Scientist: How does a small helical binder cover an exposed hydrophobic patch while also accommodating the charged side chains around it? That is the problem at this site on our target, a response regulator from Cytophagales.

The target sequence is: MPQIKNVLLVDDDSASNFIAQRLLKKVNSIEHISTTLNGKEALDFVEKHQGQDTYPDLILLDINMPVMNGFEFLEHFQRFSFSGPVRIVLLTSSISPKDVETASLYNIGEFINKPLTADKVQQLVLGA

The starting minibinder, 63 residues long, is: HLTPRQRTLIGNIEAEIEIVGDPIETIRRNAGTASPARKRADADLLRRLIRTLEAQIAEFRAQ

Computed backbone of the complex, before any changes:
């Protein structure tokens, strides 16, 4: 039974990150919540924590971001070796067929419509 | 009698109300020391959280 312990939030919107942090803090299994503002920062975070106990179990990934967008992050992310499975869930204001198709190239099929809410967090945690 | 969907939406509203409280407390705590830029940022965050809450209330009302 995989529990979510380490969450990486990748979103350039500070209000979205604030809401997500508050909601995720209520989940008993979650020990660390880290926030990055673009794909480059997220890639740096993953590189720094690779092979460590703090490596993310779950990445909540916004698609549209400056510097490096969510799909650009995924292209680089697939090159890393991992000590365990990483669940990636895409955040979007609306689900487009093009984004669904692009995500499928990275074997990602989980999407959440913004904003994150208490019920969506519960579904994320319980639906593992 | 509330439906399961109505109970879910009320729970979401309750959680968002609690979240809104954090920046209000931060504003109160920092009122004497915050820079003008910090005051604007705190107010902007509060406005965005209130808009999110309003959207959740509208969804509940539509049920």

Colleague: The patch includes the target's Ala15, Phe18, Ile19 and Leu23 on a helix and Pro115 in a loop, bordered by its Asp13, Arg22, Lys26 and Asp119. The binder lays two helices against it. Structures and binding changes alike come from a prediction model's assessment of each variant's interface, not from measurement. Each mutant is made from, and compared with, the best design so far, which we call the template.

Scientist: What does L49Q, in the binder's second helix, do?

Colleague: Predicted affinity falls sharply. In the template, Leu49 rests against the target's Phe18 and Ile19, whereas the mutant cannot be placed on the target with confidence. Glutamine probably brings a polar amide into a greasy spot that offers it no hydrogen bonds. Leucine stays.

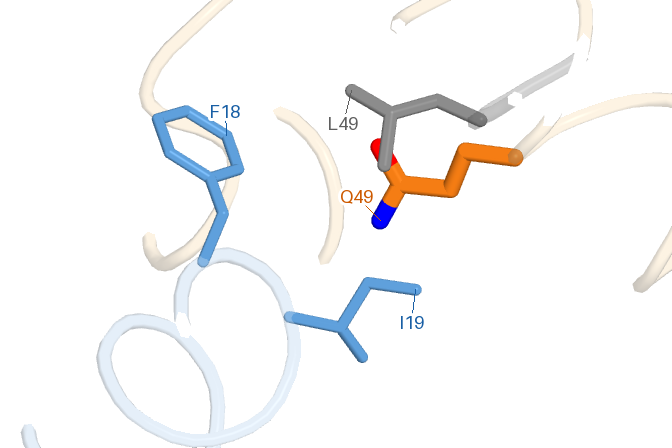
L49Q laid onto the template's pose near target Phe18 and Ile19, with the old side chain gray, the new one orange and target residues blue. Here and below, any dashes link polar atoms that lie close in one sampled model; the description keeps to bonds found in a majority of the models.

Scientist: And P36R, in the same helix?

Colleague: Computed binding is essentially unchanged. Neither proline nor arginine makes a lasting contact with the target, which may be why such different chemistry matters so little. The template keeps Pro36.

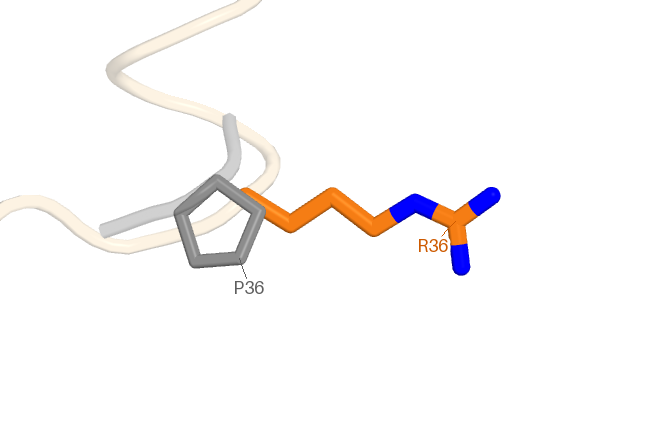
P36R, with no target residue close enough to be drawn.

Scientist: Suppose T8E in the first helix comes together with T52I in the second.

Colleague: The pair is computed to be strongly unfavorable and is not adopted. The binder's Thr8 lies against target Asp119, and its Thr52 against target Ile19 and Pro115; the mutant has no reliable bound arrangement. Glutamate could repel Asp119, but this mutant alone cannot separate the two substitutions.

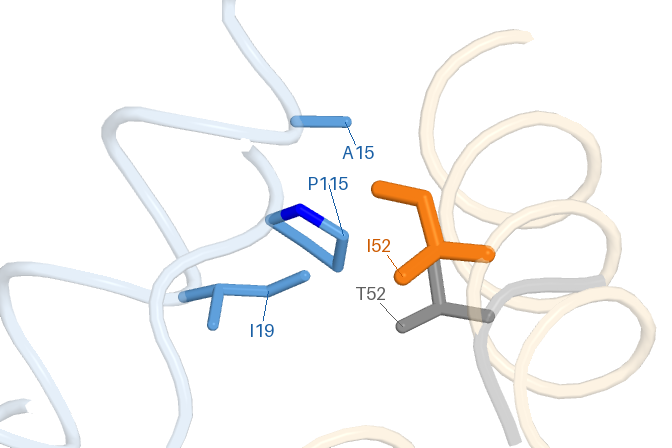
The T52I substitution of the pair, with target Ala15, Ile19 and Pro115.

Scientist: What about N12D, in the first helix?

Colleague: Computed binding goes down steeply, and the docking becomes uncertain. The binder's Asn12 sits against target Thr117 and Asp119, hydrogen bonding to Asp119 and to the backbone of Ala118 and Asp119. Aspartate has nearly the same shape, but its side chain cannot donate hydrogen bonds and probably repels Asp119. We retain asparagine.

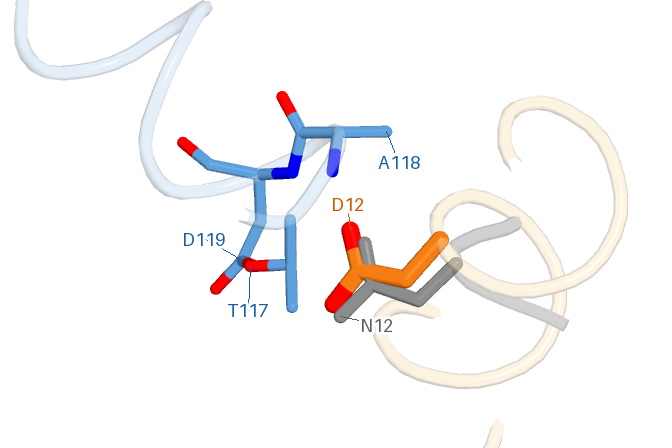
N12D overlaid on the template's pose, beside target Thr117, Ala118 and Asp119.

Scientist: How does I19Y, further along that binder helix, fare?

Colleague: There is a large fall in predicted affinity. The binder's Ile19 nestles among the target's Phe18, Ile19, Arg22 and Leu23. Tyrosine leaves no trustworthy pose to inspect, but its long ring and polar hydroxyl may not fit the space that isoleucine fills. The template stands.

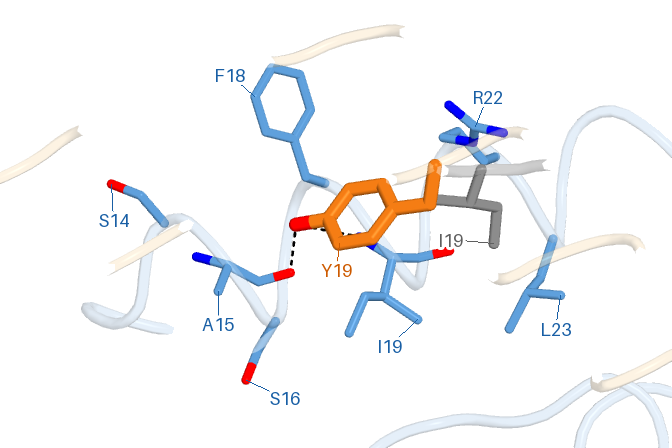
I19Y with target Ser14, Ala15, Ser16, Phe18, Ile19, Arg22 and Leu23.

Scientist: Take E18L with L45F, one on each helix.

Colleague: Together they send computed binding far down, so neither is kept. In the template, Glu18 forms a salt bridge with target Lys26, and Leu45 covers target Ala15 and Phe18. The mutant's placement is unresolved. Losing the charge pair, accommodating a rigid ring, or both could be responsible.

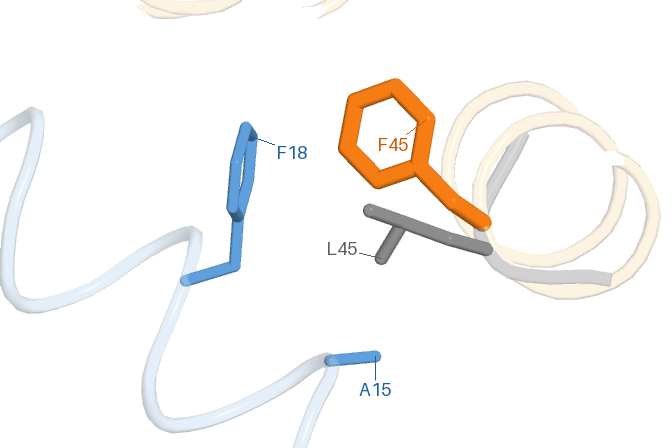
The L45F substitution laid onto the template's pose, near target Ala15 and Phe18.

Scientist: Back at binder position 12, what happens with N12S?

Colleague: Predicted affinity falls a long way, with no dependable pose. Serine is neutral, so charge repulsion cannot explain both losses at this position. It is probably too short to reproduce the amide's hydrogen bonds with target Ala118 and Asp119. Asn12 remains.

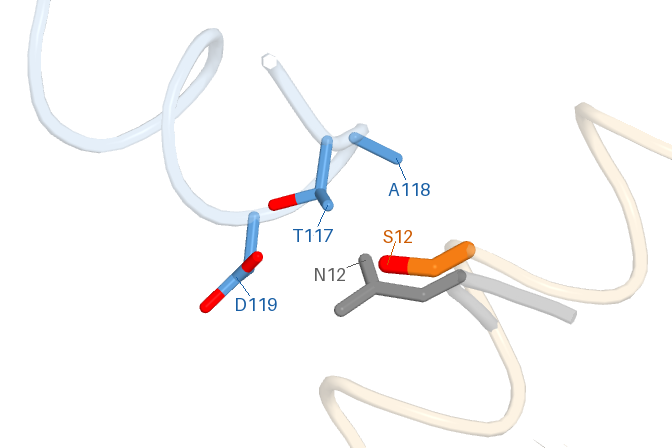
N12S superimposed on the template's pose, with target Thr117, Ala118 and Asp119.

Scientist: What is the effect of R48K, in the second helix?

Colleague: Predicted affinity holds about level. Lysine keeps arginine's contact with target Ala15 but loses the salt bridge to Asp13, while the binder's Glu16 settles against target Ile19. Either that bridge contributes little or the new contact offsets its loss. Arg48 stays in the template.

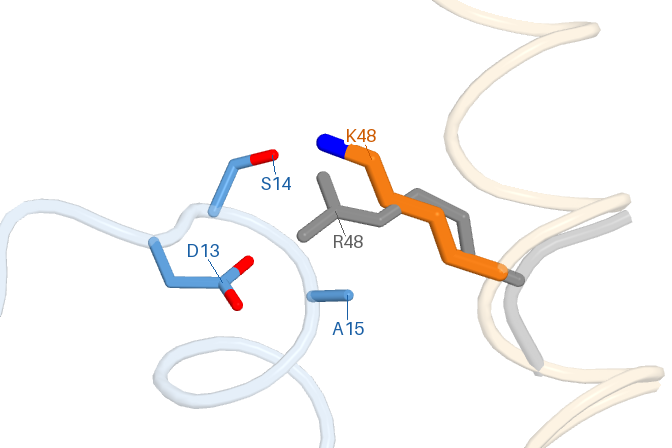
R48K beside target Asp13, Ser14 and Ala15.

Scientist: And P23R, in the first helix?

Colleague: That is computed to be highly unfavorable and is dropped. The binder's Pro23 leans on target Phe18, and with arginine no convincing complex emerges. A long, charged side chain may be a poor replacement for a nonpolar contact, particularly with the target's positive Arg22 nearby.

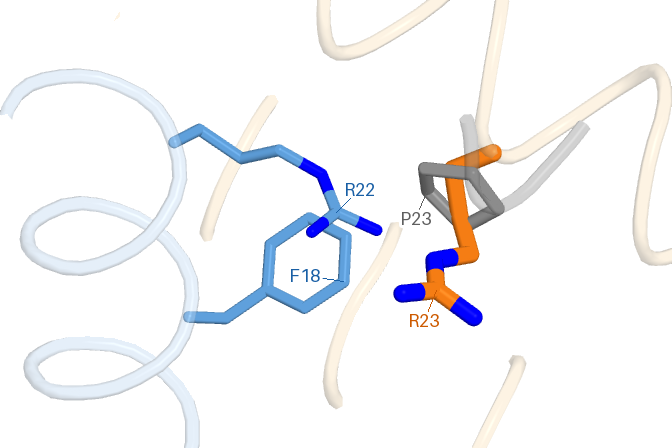
P23R laid onto the template's pose, near target Phe18 and Arg22.

Scientist: Q56N shortens a side chain in the second helix. What follows?

Colleague: Computed binding goes down, so Gln56 is retained. Both residues only graze target Thr117, which explains little. Elsewhere, the binder's Ile19 and Thr52 lose contact with target Ile19, and its Leu49 with target Phe18. That suggests an indirect change in how the helices sit on the patch.

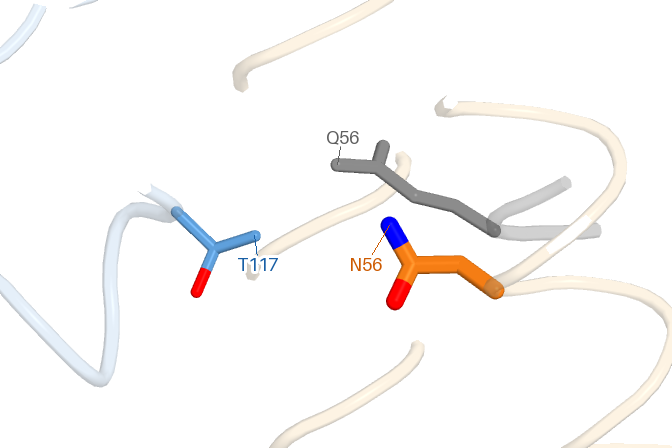
Q56N next to target Thr117.

Scientist: How about L45W, also in the second helix?

Colleague: There is no clear change in predicted affinity. Tryptophan still covers target Ala15 and Phe18, and adds packing and a hydrogen bond with Ser14. The binder's Arg48 also hydrogen bonds to Ser14, and its Leu49 reaches Ala15. However, binder Asp22 loses both its contact with target Phe18 and its salt bridge to Arg22. Gains and losses seem to cancel, and Leu45 stays.

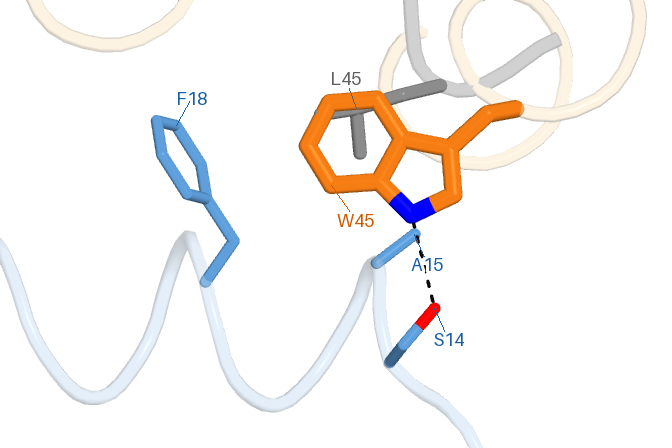
L45W with target Ser14, Ala15 and Phe18.

Scientist: What does T52I do by itself?

Colleague: Predicted affinity rises, and this mutant becomes the template. Isoleucine touches the same target residues as threonine, Ile19 and Pro115. It keeps the branched shape while trading a hydroxyl for hydrocarbon, which plausibly suits those nonpolar partners. This also points to T8E, alone or in combination, as the trouble in the earlier pair.

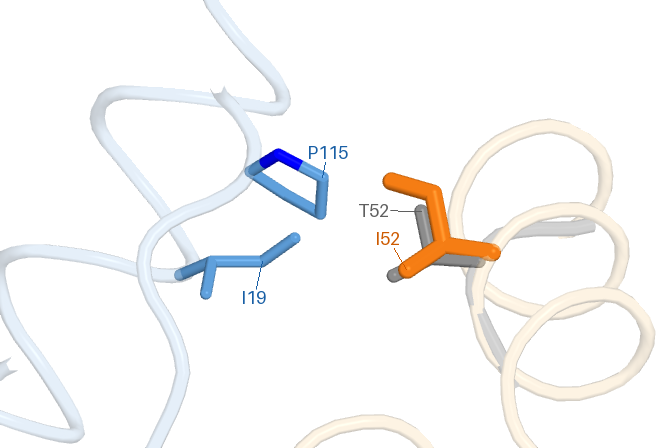
T52I with target Ile19 and Pro115.

Scientist: On that template, what comes of T26I in the first helix?

Colleague: Computed binding stays about where it is. Neither threonine nor isoleucine engages the target consistently, so the extra hydrocarbon apparently has nothing to cover. The substitution is not carried forward.

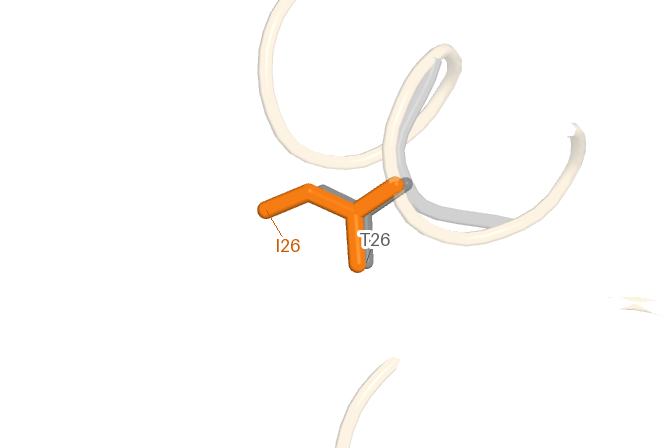
T26I, with no target residue near enough to appear.

Scientist: And E16M, in the same helix?

Colleague: Computed binding goes up markedly. The binder's Glu16 only brushes target Ile19, whereas methionine packs against it. A flexible, nonpolar chain can probably cover that residue without the cost of drawing a carboxylate out of water. Met16 joins Ile52 in the template.

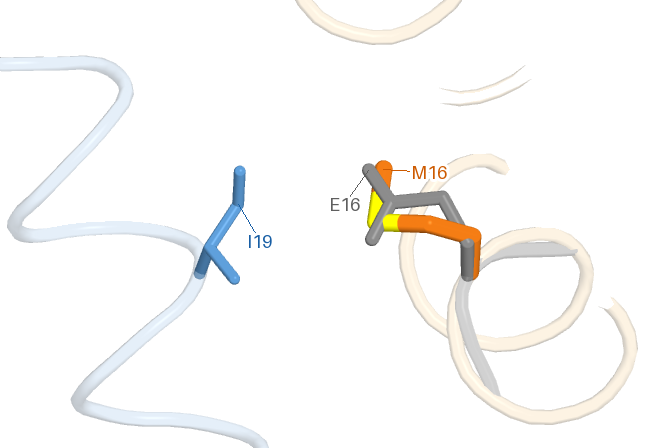
E16M beside target Ile19.

Scientist: Returning to binder position 8, what about T8I?

Colleague: It is computed to be roughly neutral. Isoleucine lies against target Asp119 as threonine does, while the binder's Asn12 loses its packing on that residue but keeps its hydrogen bonds. The threonine hydroxyl therefore seems dispensable, though with no gain the template keeps Thr8.

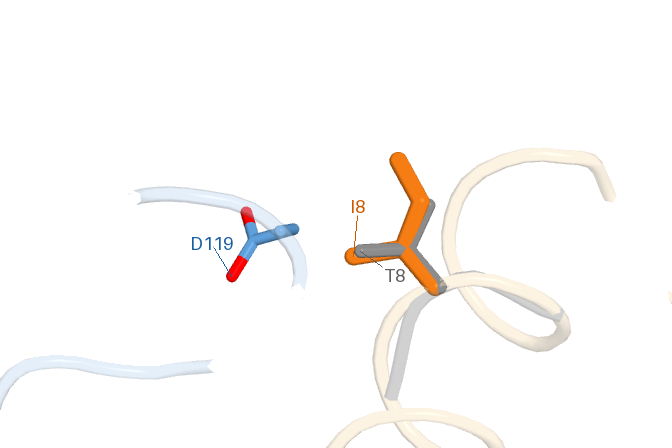
T8I next to target Asp119.

Scientist: What happens with N12R?

Colleague: Predicted affinity falls heavily. Arginine touches target Thr117 and forms a salt bridge with Asp119, but it gives up the backbone hydrogen bonds and brings positive charge close to the target's Lys120. Taken with aspartate and serine, this suggests that the site depends on asparagine's particular length and hydrogen bonding pattern. Asn12 is kept.

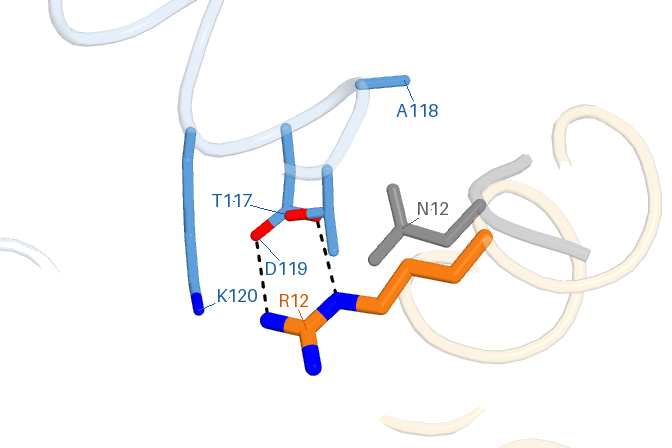
N12R among target Thr117, Ala118, Asp119 and Lys120.

Scientist: Consider E14L and P23M together, both in the first helix.

Colleague: The combination is computed to be favorable, and both enter the template. Binder position 14 has no persistent target contact before or after, while Met23 takes over proline's contact with target Phe18. Methionine, uncharged unlike the earlier arginine, may fit the ring better, and either substitution might steady the helix. The partners are unchanged, so the contacts do not tell us which deserves the credit.

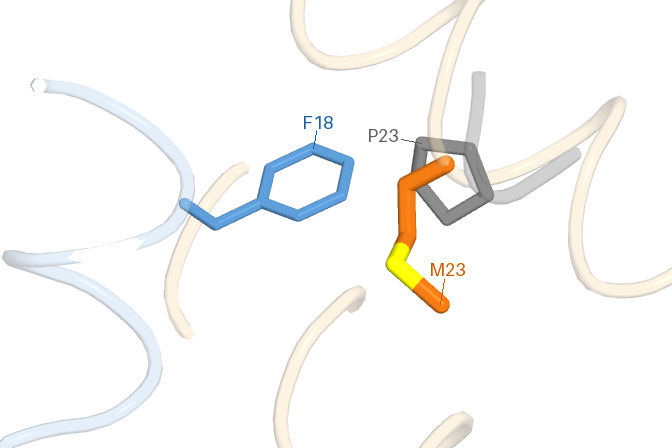
The P23M substitution of the pair, beside target Phe18.

Scientist: How does E18I, in that helix, compare?

Colleague: Predicted affinity hardly moves. The salt bridge from binder Glu18 to target Lys26 disappears, and isoleucine finds no regular partner. That charge pair seems to be worth little, as is common where water competes for the charges. The template still carries Glu18.

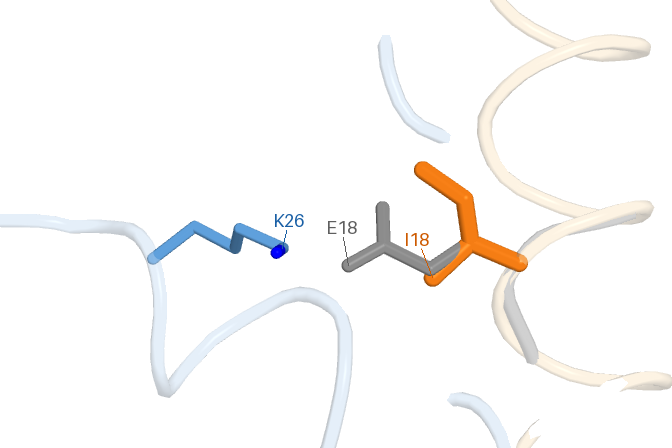
E18I with target Lys26.

Scientist: And L49F with I52V, in the second helix?

Colleague: Computed binding goes down, and neither is adopted. Phe49 keeps leucine's contacts with target Phe18 and Ile19 and adds Ala15, but the binder's Leu45 trades target Phe18 for Ser14. Val52 touches target Pro115, which by now is also Ile52's only steady partner. The ring may displace its neighbor, or the smaller valine may cover less surface; the effects are not separated.

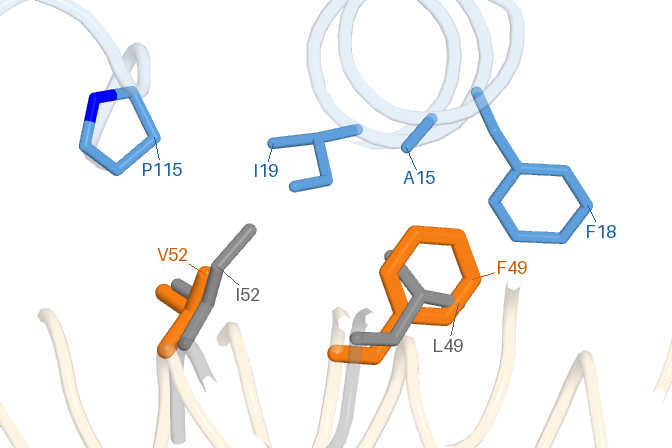
L49F and I52V with target Ala15, Phe18, Ile19 and Pro115.

Scientist: Which design comes out best overall?

Colleague: The template carrying E14L, E16M, P23M and T52I. Its predicted affinity is far above that of the starting design, and its interface is modelled with confidence.

Its sequence is: HLTPRQRTLIGNILAMIEIVGDMIETIRRNAGTASPARKRADADLLRRLIRILEAQIAEFRAQ

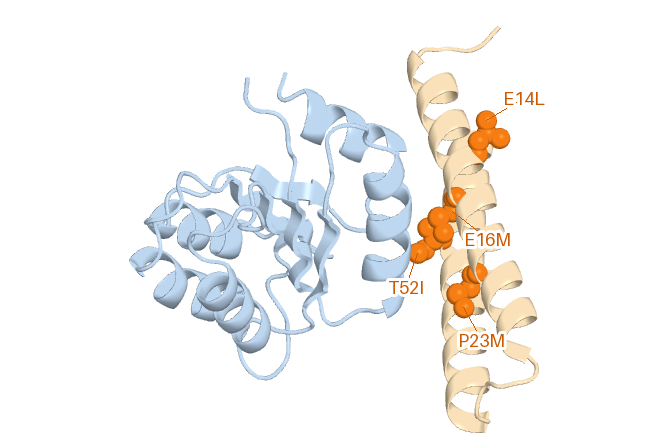
The whole final complex, with the target pale blue, the binder pale orange and the side chains that differ from the start as orange spheres.

Scientist: So what does this target want from a binder?

Colleague: The predictions favor nonpolar, nonaromatic side chains over the hydrophobic patch. The binder's Ile19 and Leu49 cover target Phe18 and Ile19 from separate helices. Around them, binder Met16 meets target Ile19, Ile52 meets target Pro115, and Leu45 and Met23 meet target Phe18, although Met23's benefit appears only alongside Leu14. They also favor one precise polar anchor, the amide of binder Asn12, hydrogen bonded to target Ala118 and Asp119.

The rim appears more forgiving. The salt bridges from binder Glu18 and Arg48 can each go with little computed change, while the one from Asp22 is never tested alone. The predictions argue against replacing Asn12, shortening Gln56, or putting glutamine at binder position 49, arginine at 23, tyrosine at 19 or glutamate at 16 and probably at 8. Extra bulk is no guarantee either: tryptophan at 45 is merely tolerated, and the clearest computed gains come where a nonpolar side chain replaces a polar one facing the patch.